Substitutions in a nanobody against a Nocardia acyl carrier protein

The target was the acyl carrier protein of Nocardia tengchongensis: MIAESVAAETVTRHLGAVLGIDPAAIDPGAALVALPGAESLRLMESLVRIEDELGVELIAQDEQLLMVRTVGDLVGLVVRTGAPA

The starting nanobody was: QVQLVESGGGSVQAGGSLRLSCVASGDTSSANILGWFRQAPGKEREGVAALNKRNGATYYADSVKGRFTVSLDNAKNTVYLQMNSLKPEDTALYYCAALPMLITGDVLILGPRYWGQGTQVTVSA

Here is the predicted structure of the unmutated complex.
């Protein structure tokens, strides 16, 4: 099971590294697409890095499309994906 | 379900060129982003290039801009990566990826990511 604090740290670290922004300055309420430097390849790369580090697939291949707006929404997805079913 | 098959990898001397291909099959109707990632030993997997299949927009990592070109043959459902002026630091396992990803307003709509098995590119000095 992944604690929310670990998920938040992991998410903000990779977003910061890929987008070139300070992880500490990332507001959980900020929309992902509005983060400085955000664009399709960089957002995709950030998601890949989170998955690679945690050893998870954020959206299983047989799952529905998911709506994600904020950094906090992404953290919640990571917490949910890392928990036992 | 989407299947991706890469080809075109190999060994080349610095300054050379290679063209990678990725054939996508299965239910590709929702996979809007087709792209290339690479991973060298001991490094994070990094995004190289991507193409939005709906509008043709292309995206490149700074390290490859001007040297690599991503393109799509929509009739063959095949994405290409033309790699020119290759450098030893381009040596990596190159993966094709497909992602249902759509931005609408401030919302990101995501689906499962699909990966190929990878094709090795080796650039010798």
């Amino acid at each position: 099971m992944i604690a929310e604090s670990v998920a938040a740290e992991t998410v903000t670290r990779h977003l910061g590294a890929v987008l070139g922004i300070d992880p500490a300055a990332i507001d959980p309420g900020a929309a992902l697409v509005a983060l400085p430097g955000a664009e399709s390849l960089r957002l995709m790369e950030s998601l890949v890095r989170i998955e690679d580090e945690l050893g998870v697939e954020l959206i299983a291949q047989d799952e529905q499309l998911l709506m994600v707006r904020t950094v906090g929404d992404l953290v919640g997805l990571v917490v949910r994906t890392g928990a036992p079913a | 379900q989407v299947q991706l098959v890469e080809s075109g990898g190999g060994s080349v001397q610095a300054g050379g060129s290679l063209r990678l291909s990725c054939v996508a099959s299965g239910d590709t109707s929702s996979a809007n982003i087709l792209g290339w990632f690479r991973q060298a030993p001991g490094k994070e997997r990094e995004g190289v290039a991507a193409l939005n299949k709906r509008n043709g927009a292309t995206y490149y990592a700074d390290s490859v801009k001007g040297r690599f070109t991503v393109s799509l043959d929509n009739a063959k459902n095949t994405v290409y990566l033309q790699m020119n002026s290759l450098k030893p630091e381009d040596t990596a396992l190159y993966y094709c990826a497909a992602l249902p990803m759509l931005i609408t307003g401030d919302v990101l709509i995501l689906g499962p990511r699909y990966w190929g098995q990878g094709t090795q590119v080796t650039v010798s000095a």

The site had two neighboring parts. The nanobody's framework and CDR2 covered the target's helical stretch from S40 to D52, where hydrophobic L41, M44 and V48 lay among charged residues. CDR3 ran along the target's L66–V68 strand, pairing with it through backbone hydrogen bonds.

Every structure and binding outcome here came from computation, with nothing measured in a lab. Residues are numbered sequentially along each chain, not by an antibody scheme. All substitutions were in the binder, and each candidate was built from and compared with the baseline, the best design up to that point.

Candidate 1. Y59F+I109R changed a CDR2 tyrosine resting on target E39, S40 and L41, and a CDR3 isoleucine against target L65. The predicted effect on binding was strongly unfavorable. No reliable pose emerged. Putting a charge against leucine seemed a likelier cause than losing a hydroxyl, though neither was tested alone.

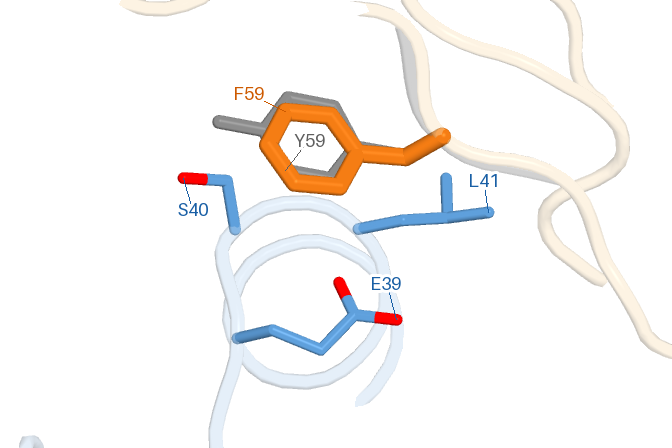
Y59F overlaid on the baseline pose near target E39, S40 and L41, with the old side chain gray, the new one orange and target residues blue. Here and below, any dashes link polar atoms that lie close in one sampled model; the text counts only contacts that most of the models share.

Candidate 2. D106I+L110Q replaced an aspartate salt-bridged to target R69 and a leucine that touched target L47 and I59 while bonding to the L66 backbone. Recognition of the target was expected to deteriorate sharply. The binder could not be placed with confidence, perhaps because it lost a charge pair and a hydrophobic anchor together.

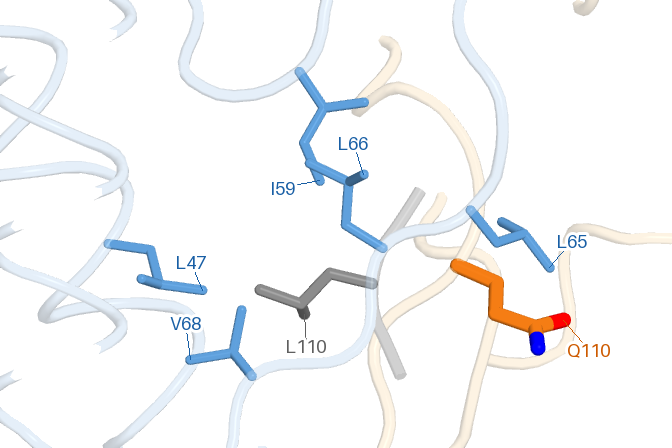
L110Q overlaid on the baseline pose near target L47, I59 and L66.

Candidate 3. L110S+R113M altered the same leucine and an arginine that lay on target V48 and paired with E51. For predicted binding, this was a large step backward. The pose was again uncertain. Serine probably could not fill the leucine's space, and methionine could not form the salt bridge.

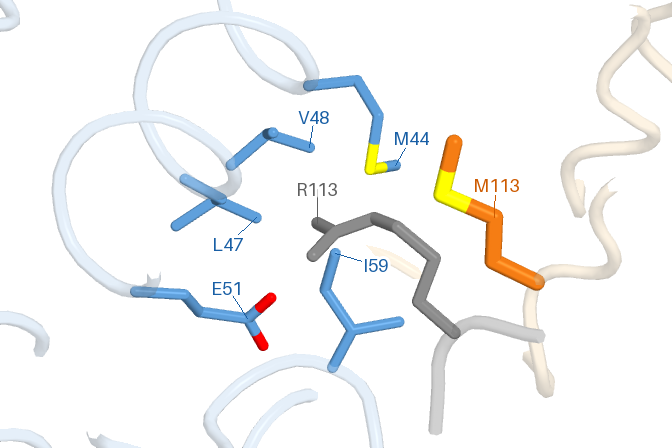
R113M beside target V48 and E51.

Candidate 4. N32H+D106N+V107Q+P112K changed a CDR1 residue without steady contact, the partner of target R69, a valine on target M67 and R69, and a proline on target I59 and Q61. The variant was predicted to bind more strongly and became the baseline. N106 touched target A31 and R69 without a salt bridge, Q107 kept the valine's partners, and K112 only grazed I59. Binder M101 reached target M44, and R113 gained a hydrogen bond to the target's L58 backbone. Removing proline may have let the loop settle, but no substitution could be credited individually.

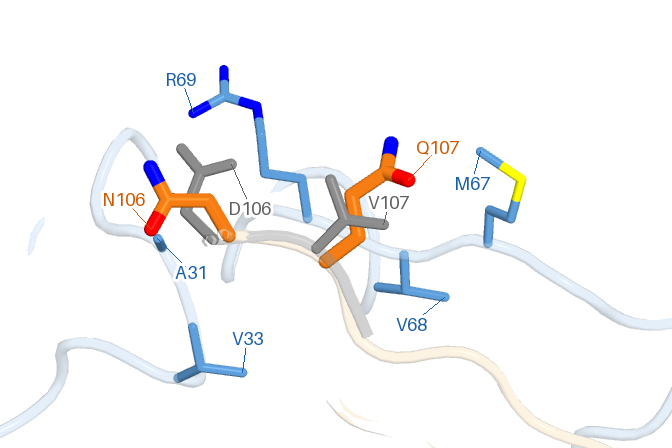
V107Q and D106N near target A31, M67 and R69.

Candidate 5. Y59N+L108M+G111F+R113I replaced the tyrosine on target E39–L41, a leucine on target L32 and L43, a glycine skimming target I59 and L65, and the arginine paired with target E51. In the model, this left the binder far worse at binding. M108 preserved its contacts and F111 met target L65. However, N59 lost target S40, and I113 touched M44 but gave up both E51 and the L58 bond. Those losses plausibly contributed.

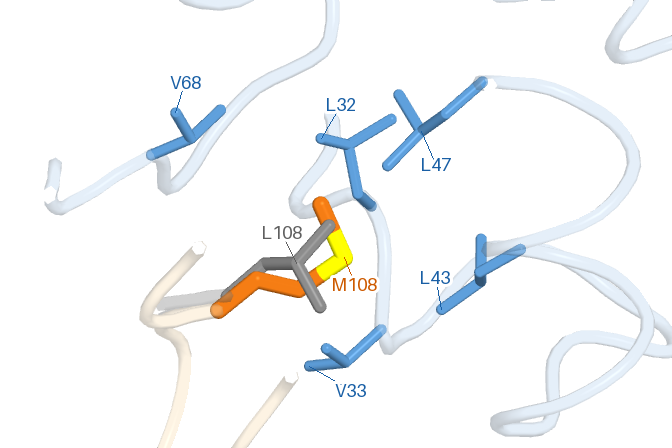
L108M among target L32, L43 and V68.

Candidate 6. Q107I+L110Q changed the glutamine on target M67 and R69 and the leucine on target L47. The computed effect on binding was unfavorable. Q110 moved to target L65 and lost the L66 backbone bond, while I107 took over the bond to target V68 from binder L108. The strand pairing had apparently slipped, possibly because glutamine suited the hydrophobic spot poorly.

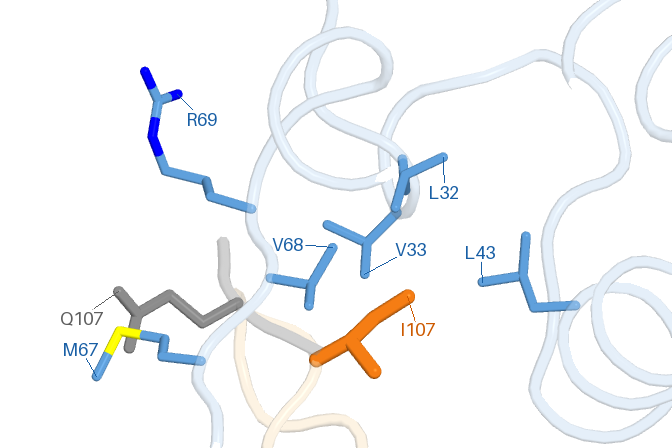
Q107I near target L32, V33 and V68.

Candidate 7. I103F+G111A enlarged an isoleucine on target V33 and the glycine near target I59 and L65. Recognition was expected to continue essentially unaltered, so the baseline stayed. F103 additionally reached target E39 and L43, while A111 made only glancing contact. Binder K112 gained a backbone partner in target A60 as R113 lost L58, so gains and losses may have cancelled.

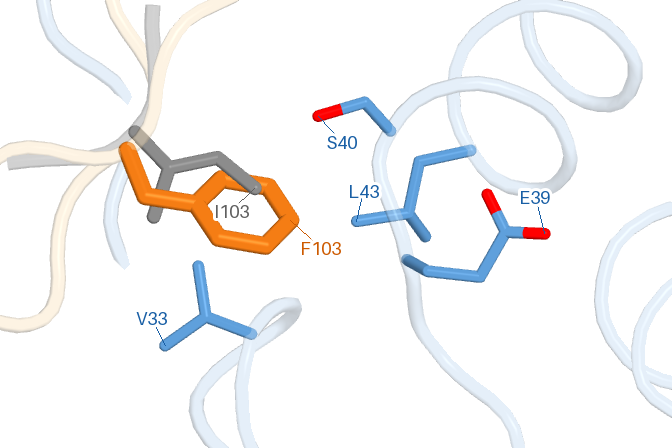
F103, from I103F, near target V33, E39 and L43.

Candidate 8. I33L+Y59F changed a CDR1 isoleucine touching target M44 and the tyrosine over target E39–L41. In predicted binding, this was an improvement, and it became the baseline. L33 lay against target S40, F59 kept all the tyrosine's partners, and binder R113 reached target M44. The hydroxyl appeared dispensable, which pointed toward I109R as the trouble in candidate 1.

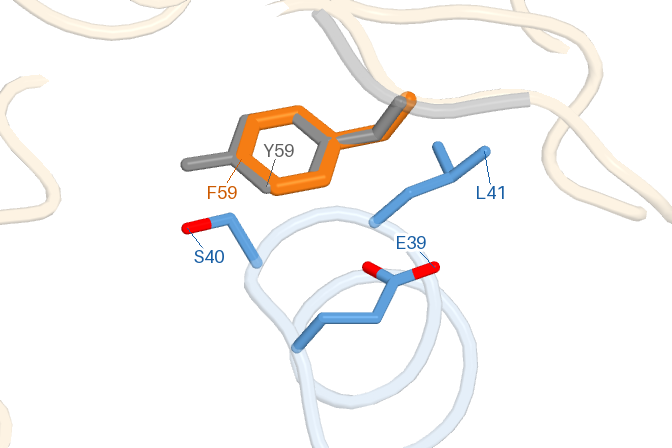
Y59F against target E39, S40 and L41.

Candidate 9. M101S+G105L replaced residues that only brushed the target, the methionine at S40 and M44 and the glycine at V33. The variant was predicted to bind far more weakly. No trustworthy pose was found. Such light contacts did not explain the result, though glycine may have been needed for the loop to turn.

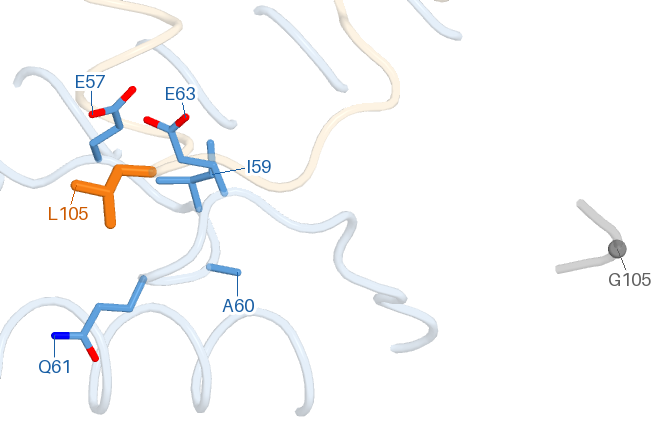
G105L overlaid on the baseline pose near target I59, A60 and Q61.

Candidate 10. N52S+N106P+I109P+L110N changed a noncontacting CDR2 asparagine and CDR3 residues touching target R69, L65 and M67, and L47, respectively. Modelled binding came out much worse. There was no dependable pose. Proline lacks a backbone NH and fits strands badly, so it may have disrupted the pairing, while position 110 again lost its hydrophobic side chain.

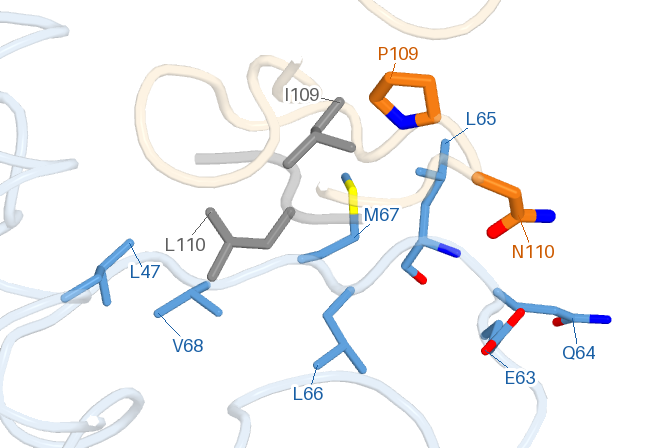
L110N and I109P overlaid on the baseline pose near target L47 and L65–V68.

Candidate 11. L99W+P100K replaced a leucine on target M44 and a proline on target L65. The predicted effect on binding was favorable, making this the new baseline. W99 spanned target L41 and M44, and K100 stayed against L65. The broad indole probably covered the hydrophobic helix face better, although removing proline could also have helped.

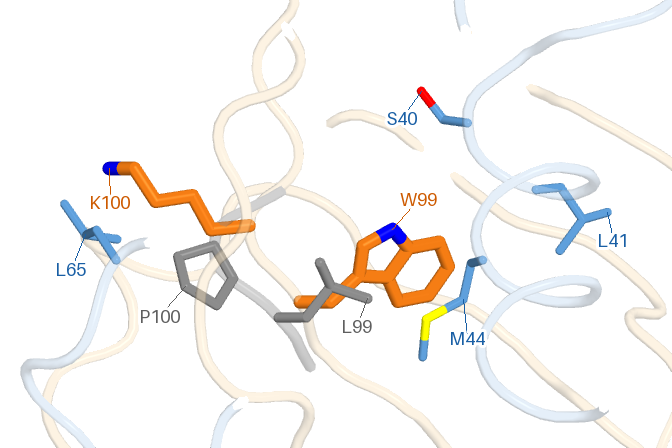
L99W and P100K near target L41, M44 and L65.

Candidate 12. L33T+F59M changed the leucine on target S40 and the phenylalanine on target E39–L41. Recognition was expected to deteriorate. T33 only grazed target S40, while M59 kept the same partners. A smaller residue and a flexible chain in place of a ring may have fitted less snugly, despite a new hydrogen bond from binder W99 to target S40.

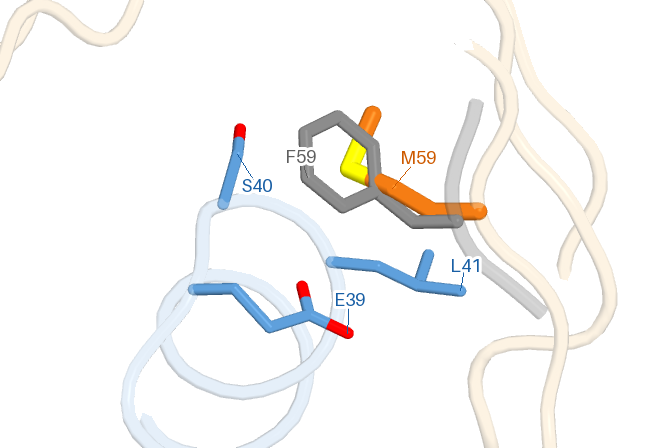
F59M against target E39, S40 and L41.

Candidate 13. N52D+I103P changed the noncontacting asparagine and the isoleucine on target V33. Predicted binding showed neither a gain nor a loss, and the baseline stood. D52 stayed clear of the target and P103 merely brushed V33, suggesting that neither position carried much of the interface.

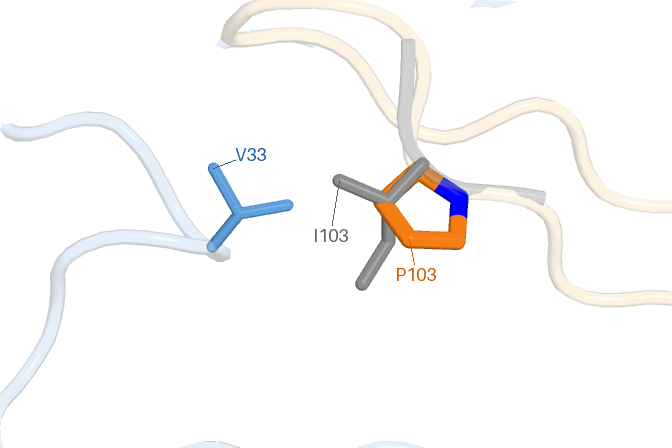
I103P beside target V33.

Candidate 14. L33S+F59H+L108N+G111K replaced the residues covering target E39–L41, the leucine nestled among target L32, V33 and L43, and the glycine near target I59, Q64 and L65. The variant was predicted to bind far more weakly. S33 hydrogen-bonded to target S40, H59 lost S40, and K111 made little contact. N108 left its hydrophobic partners, and the backbone bonds to target V68 and L66 both disappeared, a likely source of the damage.

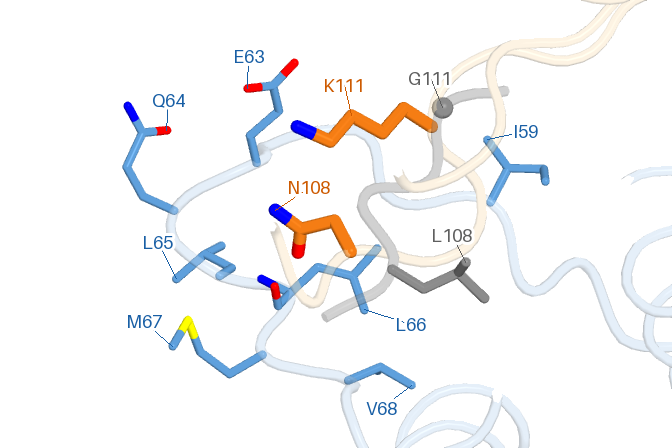
L108N and G111K near target I59, E63, L66 and V68.

Candidate 15. R54D+I103P reversed a CDR2 charge with no steady target contact and again replaced the isoleucine on target V33. In the model, the binder was no better or worse at binding, and the baseline was kept. D54 found no partner and P103 again touched V33 lightly, consistent with both positions being peripheral.

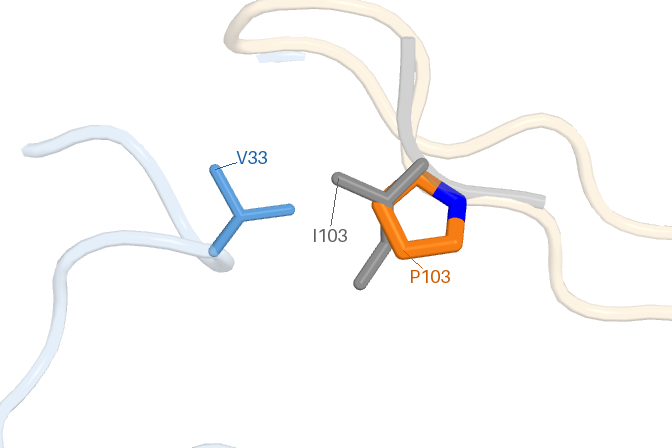
I103P next to target V33.

Candidate 16. A57D+T58E added negative charges at CDR2 positions with no steady target contact. The predicted effect on binding was essentially nil. Neither new side chain engaged the target, which probably explained the indifference.

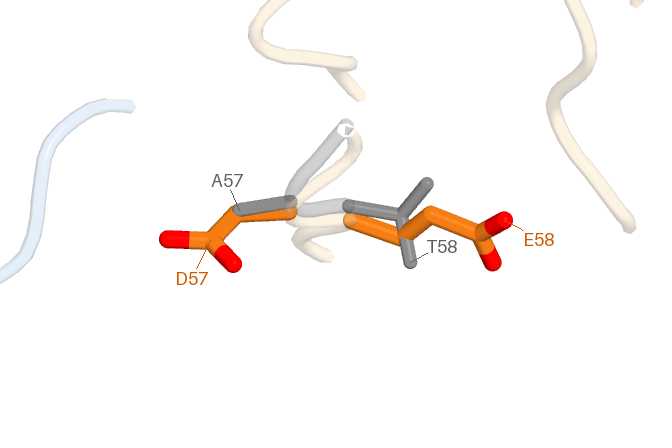
A57D and T58E, with no target residue close enough to draw.

Candidate 11 was the best design overall, with a confidently modelled interface and far better predicted binding than the start. It carried N32H+I33L+Y59F+L99W+P100K+D106N+V107Q+P112K.

Its sequence was: QVQLVESGGGSVQAGGSLRLSCVASGDTSSAHLLGWFRQAPGKEREGVAALNKRNGATFYADSVKGRFTVSLDNAKNTVYLQMNSLKPEDTALYYCAAWKMLITGNQLILGKRYWGQGTQVTVSA

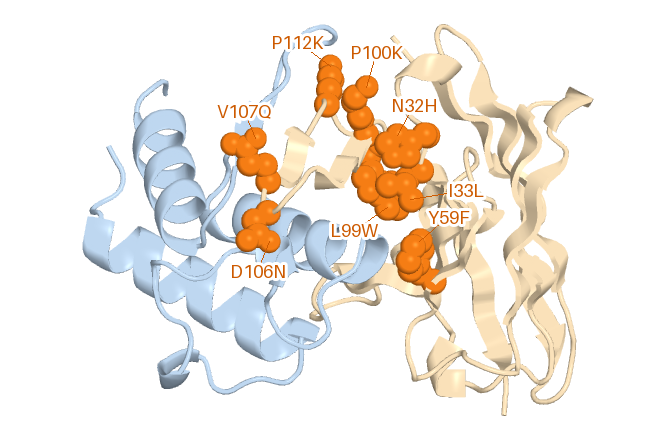
The final complex, with the target pale blue, the binder pale orange and the substituted side chains as orange spheres.

The predictions favored a binder that paired CDR3 with the target's strand. Leucines at 108 and 110 bonded to the backbone of target V68 and L66 and covered hydrophobic residues, including L43 and L47, while I109 rested on target L65. On the target's S40–M44 stretch, the best design used aromatics at 59 and 99 and leucine at 33. It retained R113 opposite target E51, along with the untested framework salt bridges from R45 to target D52 and from D62 to target R42. Position 106 did not need a charge, and 52, 54, 57, 58 and 103 tolerated the changes tried.

The predictions argued against polar residues at 108 and 110, arginine or proline at 109, losing R113, shrinking 33 or 101, and adding bulk at G105 or G111. Each of these came with other substitutions, so the evidence was firmest at 110, where every candidate that replaced the leucine was predicted to bind worse.